Interviewer: The target is a DUF1842 domain-containing protein from Oxalobacteraceae: MSQLFTAVYEVNSAVDGGPTLRLNLVVDGRNDSVVGHVQLDDFSGASKAISVRGHHVEIDGDQPMQAIVLAGTPTIFPCKDEDPSAFQLLMVLPTAWKDGQVCYKMSFGKSAPRVLEIHDGIARAVMQVAN

The starting minibinder is: NIEKQAEKIAEALMQKKKFQKLIKERAKEIKKLLEEEEEDEEELEELLEELHKWFLKNLAKFIKKKLEKNQ

This is the structural model for those sequences.
């Protein structure tokens, strides 16, 4: 169905003690656009967030997949070295749309001297909370 | 050859206008954060190449894994 829907994913790293990323997305199936925000939780319990925009693209074939490409910039000018300043993500969802593969980079600070990159993230869909 | 097949599928996806548009927007945002001025075109091209390689590499990796499960 090509309608607006909410999709929430929790992305964990393959490495123990790695960060957890939460994707809160609104997906438009009609024009292939995605918007939302991303939260990163690190070891210290600090939560960092950044707004994202992007697209989903179907990978045709015997077993269709979705490729989701997101880019993000802060909605507020980053003032501190620990503030997120840039974000990019690729997620591929196989047939089930529940589990997928993710890689992402998040930059911190005004210049991007500190970068967190996750190469082999696993995304799991989180049930939408009905209100 | 599954690896070559995955690379060709990923290359074709990277040529889609929506991918190219997102990559260009991302590169412009990076350049804006760096506050670059007169040398924008050369540095922008380097950023575009870096972003293109990052997405292509990871996309091909994920497609390869999918194709290997179907062997």
């Amino acid at each position: 169905m090509s309608q607006l829907f909410t999709a929430v994913y929790e992305v964990n790293s393959a490495v123990d003690g790695g960060p957890t990323l939460r994707l809160n997305l609104v997906v438009d199936g009609r024009n292939d656009s995605v918007v939302g925000h991303v939260q990163l939780d690190d070891f210290s319990g600090a939560s960092k967030a950044i707004s994202v925009r992007g697209h989903h693209v179907e990978i045709d074939g015997d077993q269709p997949m979705q490729a989701i490409v997101l880019a993000g910039t802060p909605t507020i000018f980053p003032c501190k070295d620990e503030d997120p300043s840039a974000f990019q993500l690729l997620m591929v969802l196989p047939t089930a749309w529940k589990d997928g593969q993710v890689c992402y980079k998040m930059s911190f600070g005004k210049s991007a001297p500190r970068v967190l990159e996750i190469h082999d993230g696993i995304a799991r869909a989180v049930m939408q909370v009905a209100n | 050859n599954i690896e070559k097949q995955a690379e060709k599928i990923a290359e074709a996806l990277m040529q889609k206008k929506k991918f190219q548009k997102l990559i260009k927007e991302r590169a412009k945002e990076i350049k804006k954060l760096l506050e670059e001025e007169e040398e924008d075109e050369e540095e922008l091209e380097e950023l575009l190449e870096e972003l293109h390689k990052w997405f292509l590499k990871n996309l091909a990796k994920f497609i390869k894994k999918k194709l290997e499960k179907n062997q």

Designer: All structures and outcomes here come from comparing computed predictions, not from measurements.

Interviewer: How does the binder variant Leu51Ile/Lys53Glu/Phe62Leu compare with the start in affinity?

Designer: It is predicted to match it closely, so the start remains the template, the best design so far. Leu62 covers the same target strand residues as phenylalanine, Leu90, Val92 and Gln101 to Cys103, suggesting that the ring is dispensable. Neither Ile51 nor Glu53 holds a contact with the target.

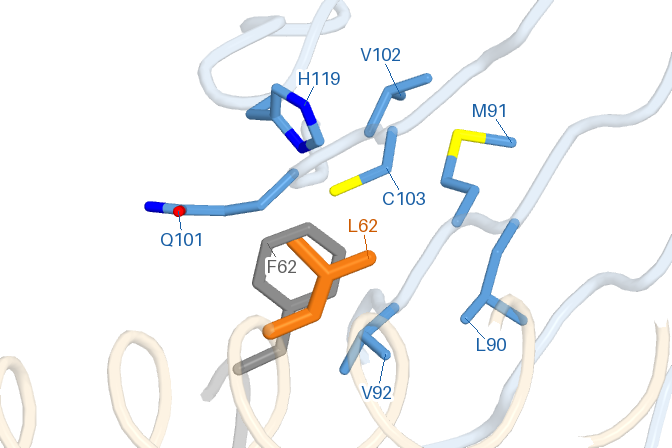
Phe62Leu beside target Leu90, Val92 and Cys103, with the old side chain gray, the new one orange and target residues blue. Throughout, dashed lines are the polar contacts of just the one model drawn; the description keeps to bonds found in a majority of the models.

Interviewer: What does Arg26His do to the strength of the complex?

Designer: It strengthens it in the model and becomes the template. This helix 2 position keeps its contact with target Ala71 and its hydrogen bond to Gln88, and adds target Val69 and Leu70 as the binder shifts. A compact polar ring may fit against these strands better than a long, flexible arginine.

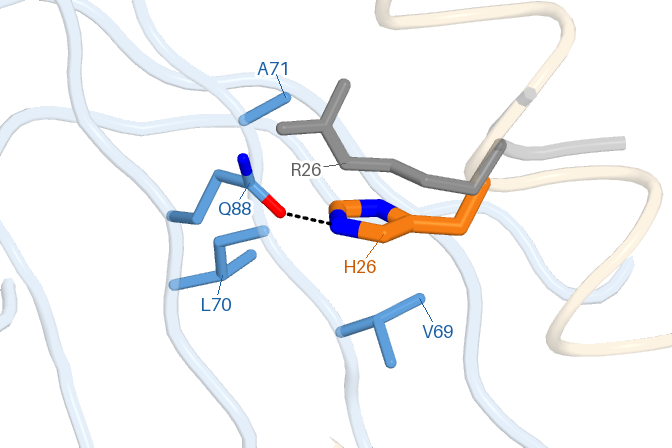
Arg26His near target Val69, Leu70, Ala71 and Gln88, with the old binder overlaid on the new pose.

Interviewer: True or false: relative to the template, Ile30Val would favor binding.

Designer: False; predicted binding is about the same, and Ile30 stays. Isoleucine rests against target Gln88, while the shorter valine only grazes Gln88 and Ala71, so that packing seems to contribute little.

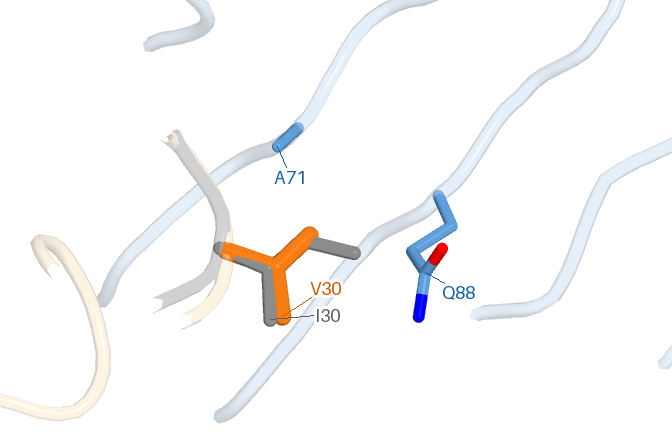
Ile30Val beside target Ala71 and Gln88.

Interviewer: Estimate whether Lys66Tyr improves, impairs or maintains binding.

Designer: It is predicted to improve binding, and joins the template. Late in helix 3, lysine offers a hydrogen bond to target Gln63. Tyrosine bonds to both that residue's side chain and its backbone, and lies against target Met65 and Pro94 in a shifted pose. Pairing a nonpolar ring with a hydroxyl probably suits this mixed surface.

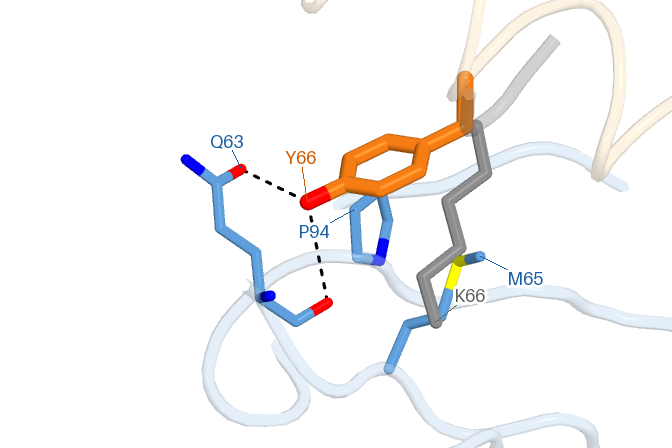
Lys66Tyr near target Gln63, Met65 and Pro94, with the old binder overlaid on the new pose.

Interviewer: Should I expect Trp54Ile to leave binding intact, or change it?

Designer: Expect a change, much for the worse, so Trp54 stays. From helix 3, tryptophan spans target Gln88, Leu89 and Cys103 to Lys105, and hydrogen-bonds to Glu117. The variant cannot be placed reliably on the target, plausibly because isoleucine has neither the broad ring nor its hydrogen-bond donor.

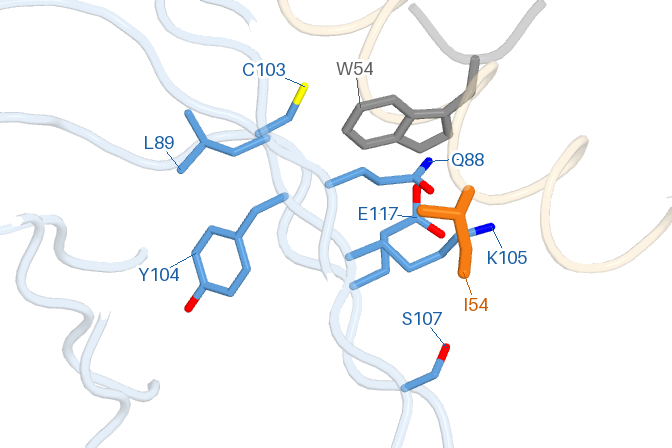
Trp54Ile overlaid on the earlier pose, near target Gln88, Tyr104, Lys105 and Glu117.

Interviewer: How does Leu22Met compare with the template in affinity?

Designer: It falls short in the prediction and is dropped. Leucine in helix 2 touches target Arg53, Gly54, Val69 and Ala71, whereas methionine meets His55 and Val69. The branched side chain may fill this spot better than a flexible, unbranched one.

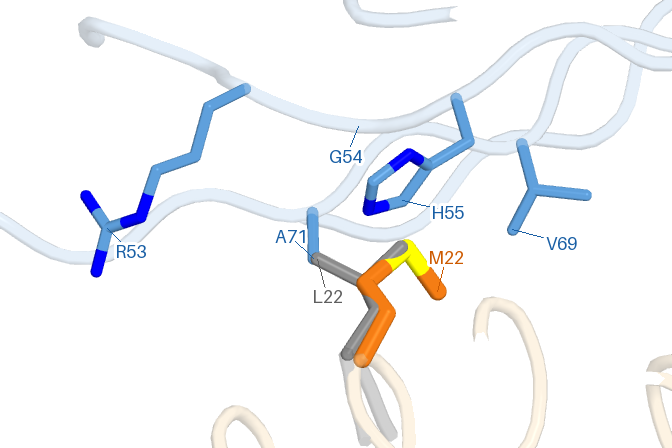
Leu22Met among target Arg53, Gly54, His55, Val69 and Ala71.

Interviewer: What does Leu34Met do to the strength of the complex?

Designer: Nothing notable is predicted, and the template stands. Leucine leans on Lys110 in a target loop, and methionine merely brushes it, which suggests a contact of little weight.

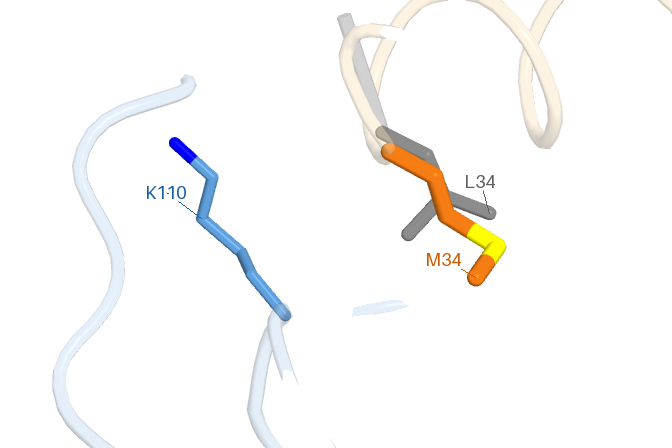
Leu34Met beside target Lys110.

Interviewer: True or false: Leu51Val would favor binding.

Designer: False; modelled binding is essentially unaffected, so Leu51 remains. Either side chain only skims target Gln88, leaving little packing to lose by shortening it.

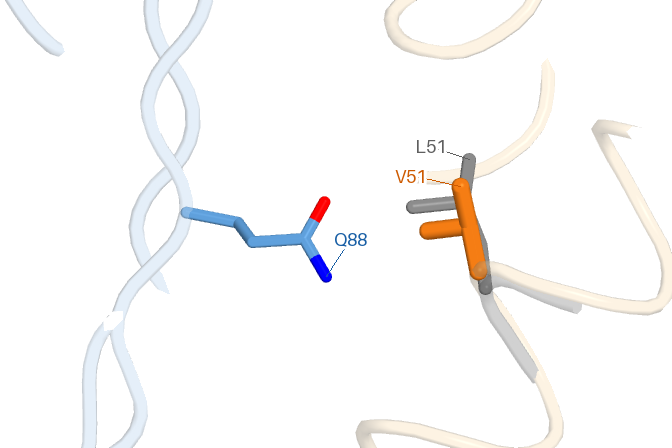
Leu51Val beside target Gln88.

Interviewer: Estimate whether Leu13Met/His26Glu/Leu33Glu improves, impairs or maintains binding.

Designer: It is predicted to impair binding and is set aside. Met13 still meets target Val57 and Ile59. Glu26 keeps target Ala71 but loses Gly72 and a hydrogen bond to the Phe87 backbone, while Glu33 keeps target Pro74 but loses Phe77 and Ser85. Carboxylates may suit these largely nonpolar spots poorly, though this step isolates no single substitution.

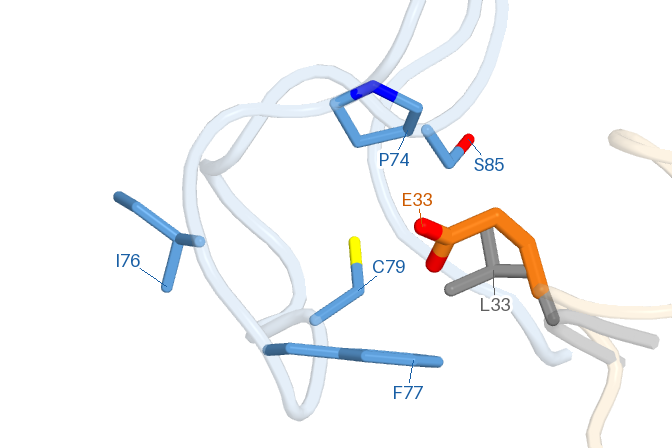
Leu33Glu near target Pro74, Phe77 and Ser85.

Interviewer: Should I expect Leu33Gln/Phe55Tyr/Leu59Phe to leave binding intact, or change it?

Designer: Expect a large change for the worse; the template stays. Gln33 loses the target loop residues Pro74 and Phe77. Tyr55 gives up target Gln88 but hydrogen-bonds to the Leu70 backbone, and Phe59 reaches target Ala67 and Val69 besides Leu90. Lost loop packing or crowding by the larger side chains could outweigh those gains, but the contacts do not settle it.

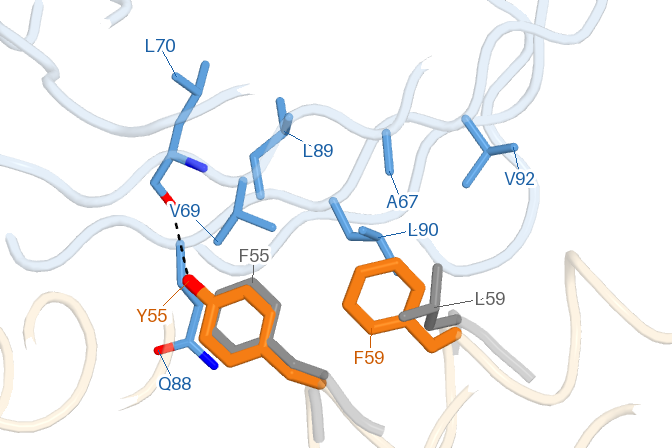
Phe55Tyr/Leu59Phe near target Ala67, Val69, Leu70 and Leu90.

Interviewer: How does Leu22Lys/Phe55Leu/Phe62Leu compare with the template in affinity?

Designer: Its predicted affinity falls far short, and it is not kept. The binder shifts, and Lys22 leaves the target patch around Val69 and Ala71 for Asp32 and His55. Leu55 loses target Gln88, while Leu62 keeps its partners. I suspect the charge at 22 or the smaller side chain at 55, without being able to separate them.

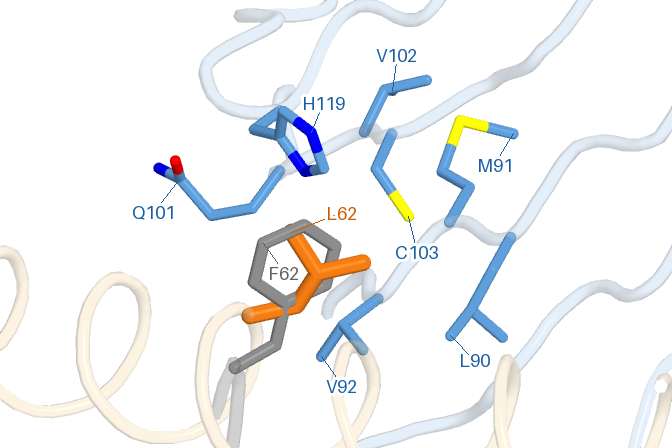
Phe62Leu near target Leu90, Val92, Gln101 and Cys103.

Interviewer: What does Leu13Val/Phe62Leu/Leu67Ile do to the strength of the complex?

Designer: It strengthens the modelled complex, and all three substitutions enter the template. Val13 in helix 1 retains target Val57 and Ile59, Leu62 adds target Met91, and Ile67 just reaches target Met65. Elsewhere, binder Ile9 gains target Ile59, and binder Trp54 trades target Leu89 for Leu90. Smaller nonpolar side chains may let the helices settle more snugly, but the credit belongs to the set.

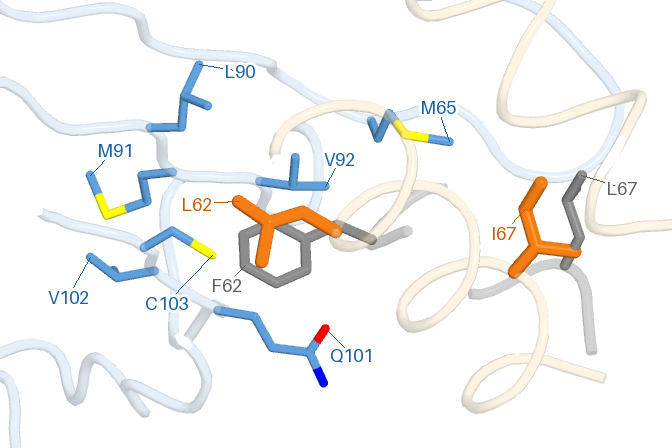
Phe62Leu/Leu67Ile near target Met65, Leu90, Met91 and Val92.

Interviewer: True or false: Glu50Arg would favor binding.

Designer: False; computed binding hardly moves, and Glu50 stays. Glutamate is only marginally in touch with target Lys105, and arginine finds no lasting partner, which may be why reversing the charge is tolerated.

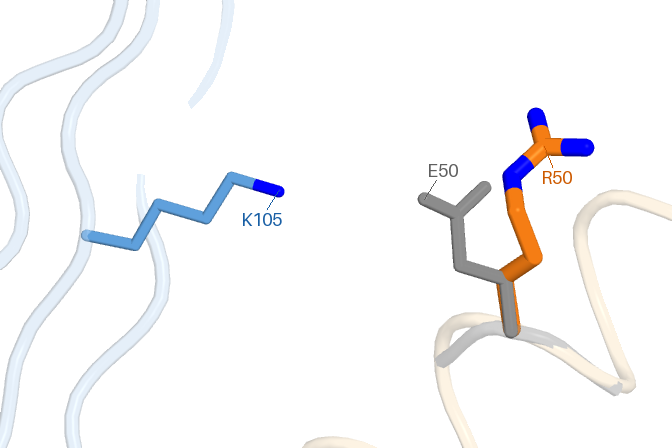
Glu50Arg near target Lys105.

Interviewer: Estimate whether Leu62Ile improves, impairs or maintains binding.

Designer: It is expected to maintain binding, so the template keeps leucine. Isoleucine holds target Leu90 to Val92 and Gln101 while releasing Val102 and Cys103. This patch appears to accept several hydrophobic shapes.

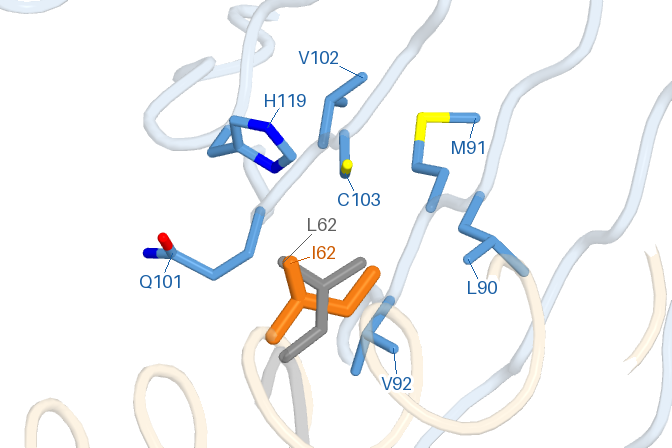
Leu62Ile beside target Leu90 to Val92 and Gln101 to Cys103.

Interviewer: Should I expect Ile67Met to leave binding intact, or change it?

Designer: Expect it intact; Ile67 remains. Methionine exchanges a glancing contact with target Met65 for packing against Gln63, which it also hydrogen-bonds through its own backbone. These added contacts near the binder's end bring no evident benefit.

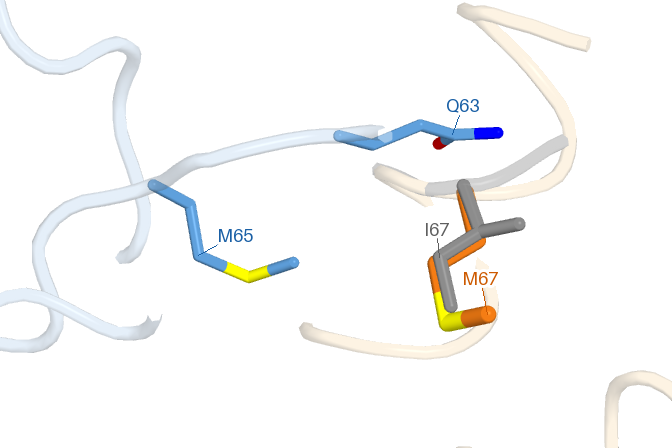
Ile67Met near target Gln63 and Met65.

Interviewer: How does His26Ser/Asn58Ile/Tyr66Trp compare with the template in affinity?

Designer: It is predicted to fall far short and is discarded. Ser26 touches target Val69 instead of Ala71, Gly72 and the Phe87 backbone. Trp66 loses target Val92 to Pro94 and a hydrogen bond to the Pro64 backbone. Ile58 spreads across the strands but forfeits its bond to target His119. The pose also shifts, pulling binder Ile9 and Val13 off their partners, so the blame cannot be pinned on one substitution.

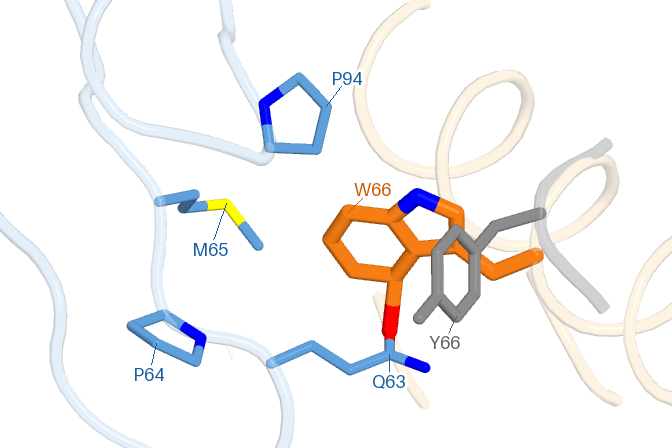
Tyr66Trp near target Gln63, Pro64, Met65 and Pro94, with the old binder overlaid on the new pose.

Interviewer: What does His26Ala/Ile30Val/Trp54Phe do to the strength of the complex?

Designer: It weakens it in the prediction, leaving the template unchanged. Phe54 keeps target Gln88 and Lys105 but loses Leu90, Cys103, Tyr104 and the Glu117 hydrogen bond. Ala26 and Val30 make only faint contacts. Since Ile30Val alone is neutral on an earlier template, the changes at 26 and 54 are the likelier causes.

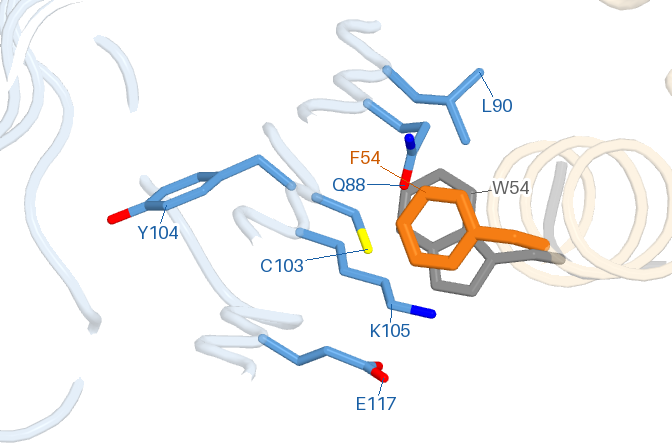
Trp54Phe among target Gln88, Leu90, Tyr104, Lys105 and Glu117.

Interviewer: True or false: Trp54Ser/Asn58Trp/Leu62Glu would favor binding.

Designer: False; it is predicted to disfavor binding strongly, and is rejected. No dependable pose emerges, so the new contacts are unknown. Serine removes the ring that spans target Gln88 and Lys105, tryptophan adds bulk where asparagine bonds to target His119, and glutamate puts charge where leucine covers target Leu90 and Val92. Any of these could contribute.

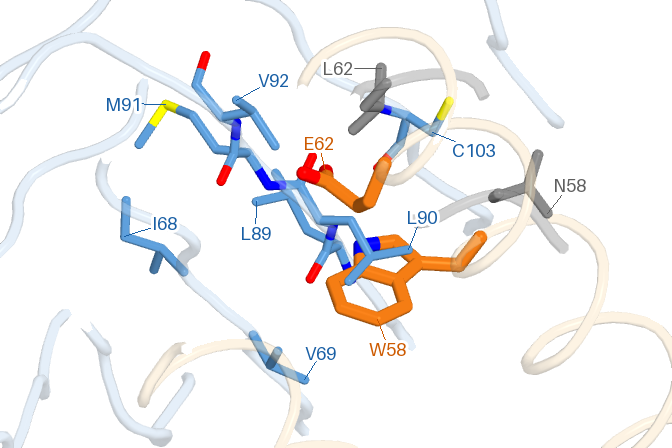
Asn58Trp/Leu62Glu overlaid on the earlier pose, near target Leu90, Met91, Val92 and Cys103.

Interviewer: Which design is best overall?

Designer: The one carrying Leu13Val/Arg26His/Phe62Leu/Lys66Tyr/Leu67Ile, which is predicted to be far better than the start and has a confidently modelled interface. Its sequence is: NIEKQAEKIAEAVMQKKKFQKLIKEHAKEIKKLLEEEEEDEEELEELLEELHKWFLKNLAKLIKKYIEKNQ

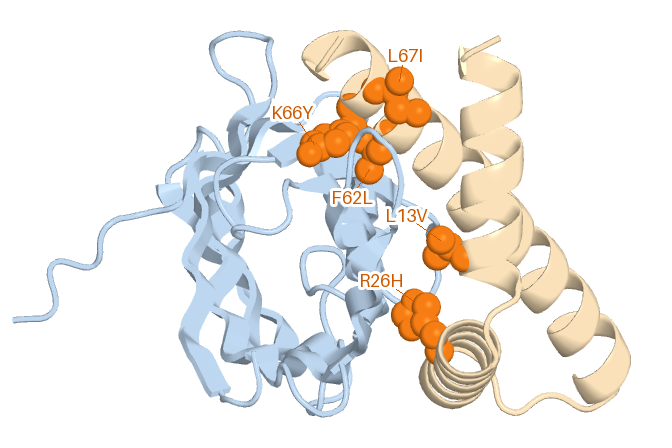
The whole final complex, with the target pale blue, the binder pale orange and side chains that differ from the start as orange spheres.

Interviewer: What does this target want from a binder?

Designer: The predictions favor nonpolar coverage of its strands, anchored by rings that also form hydrogen bonds. On the binder, that means Trp54 reaching target Glu117, His26 against target Ala71 and the Phe87 backbone, and Tyr66 by target Pro64 and Pro94. Leucine is preferred to methionine at binder position 22, over target Val69. Single substitutions support each of these choices.

Binder position 62 accepts phenylalanine, leucine or isoleucine over target Leu90 and Val92. Combined steps suggest, less firmly, keeping the binder's Leu33 against the target's Pro74 loop, along with binder Phe55, Asn58, Leu59 and a modest nonpolar residue at 13. The substitutions tried alone at 30, 34, 50, 51 and 67 matter little. The predictions argue against shrinking Trp54 and, with less certainty, against putting charge at 22, 33 or 62, or a small or acidic residue at 26.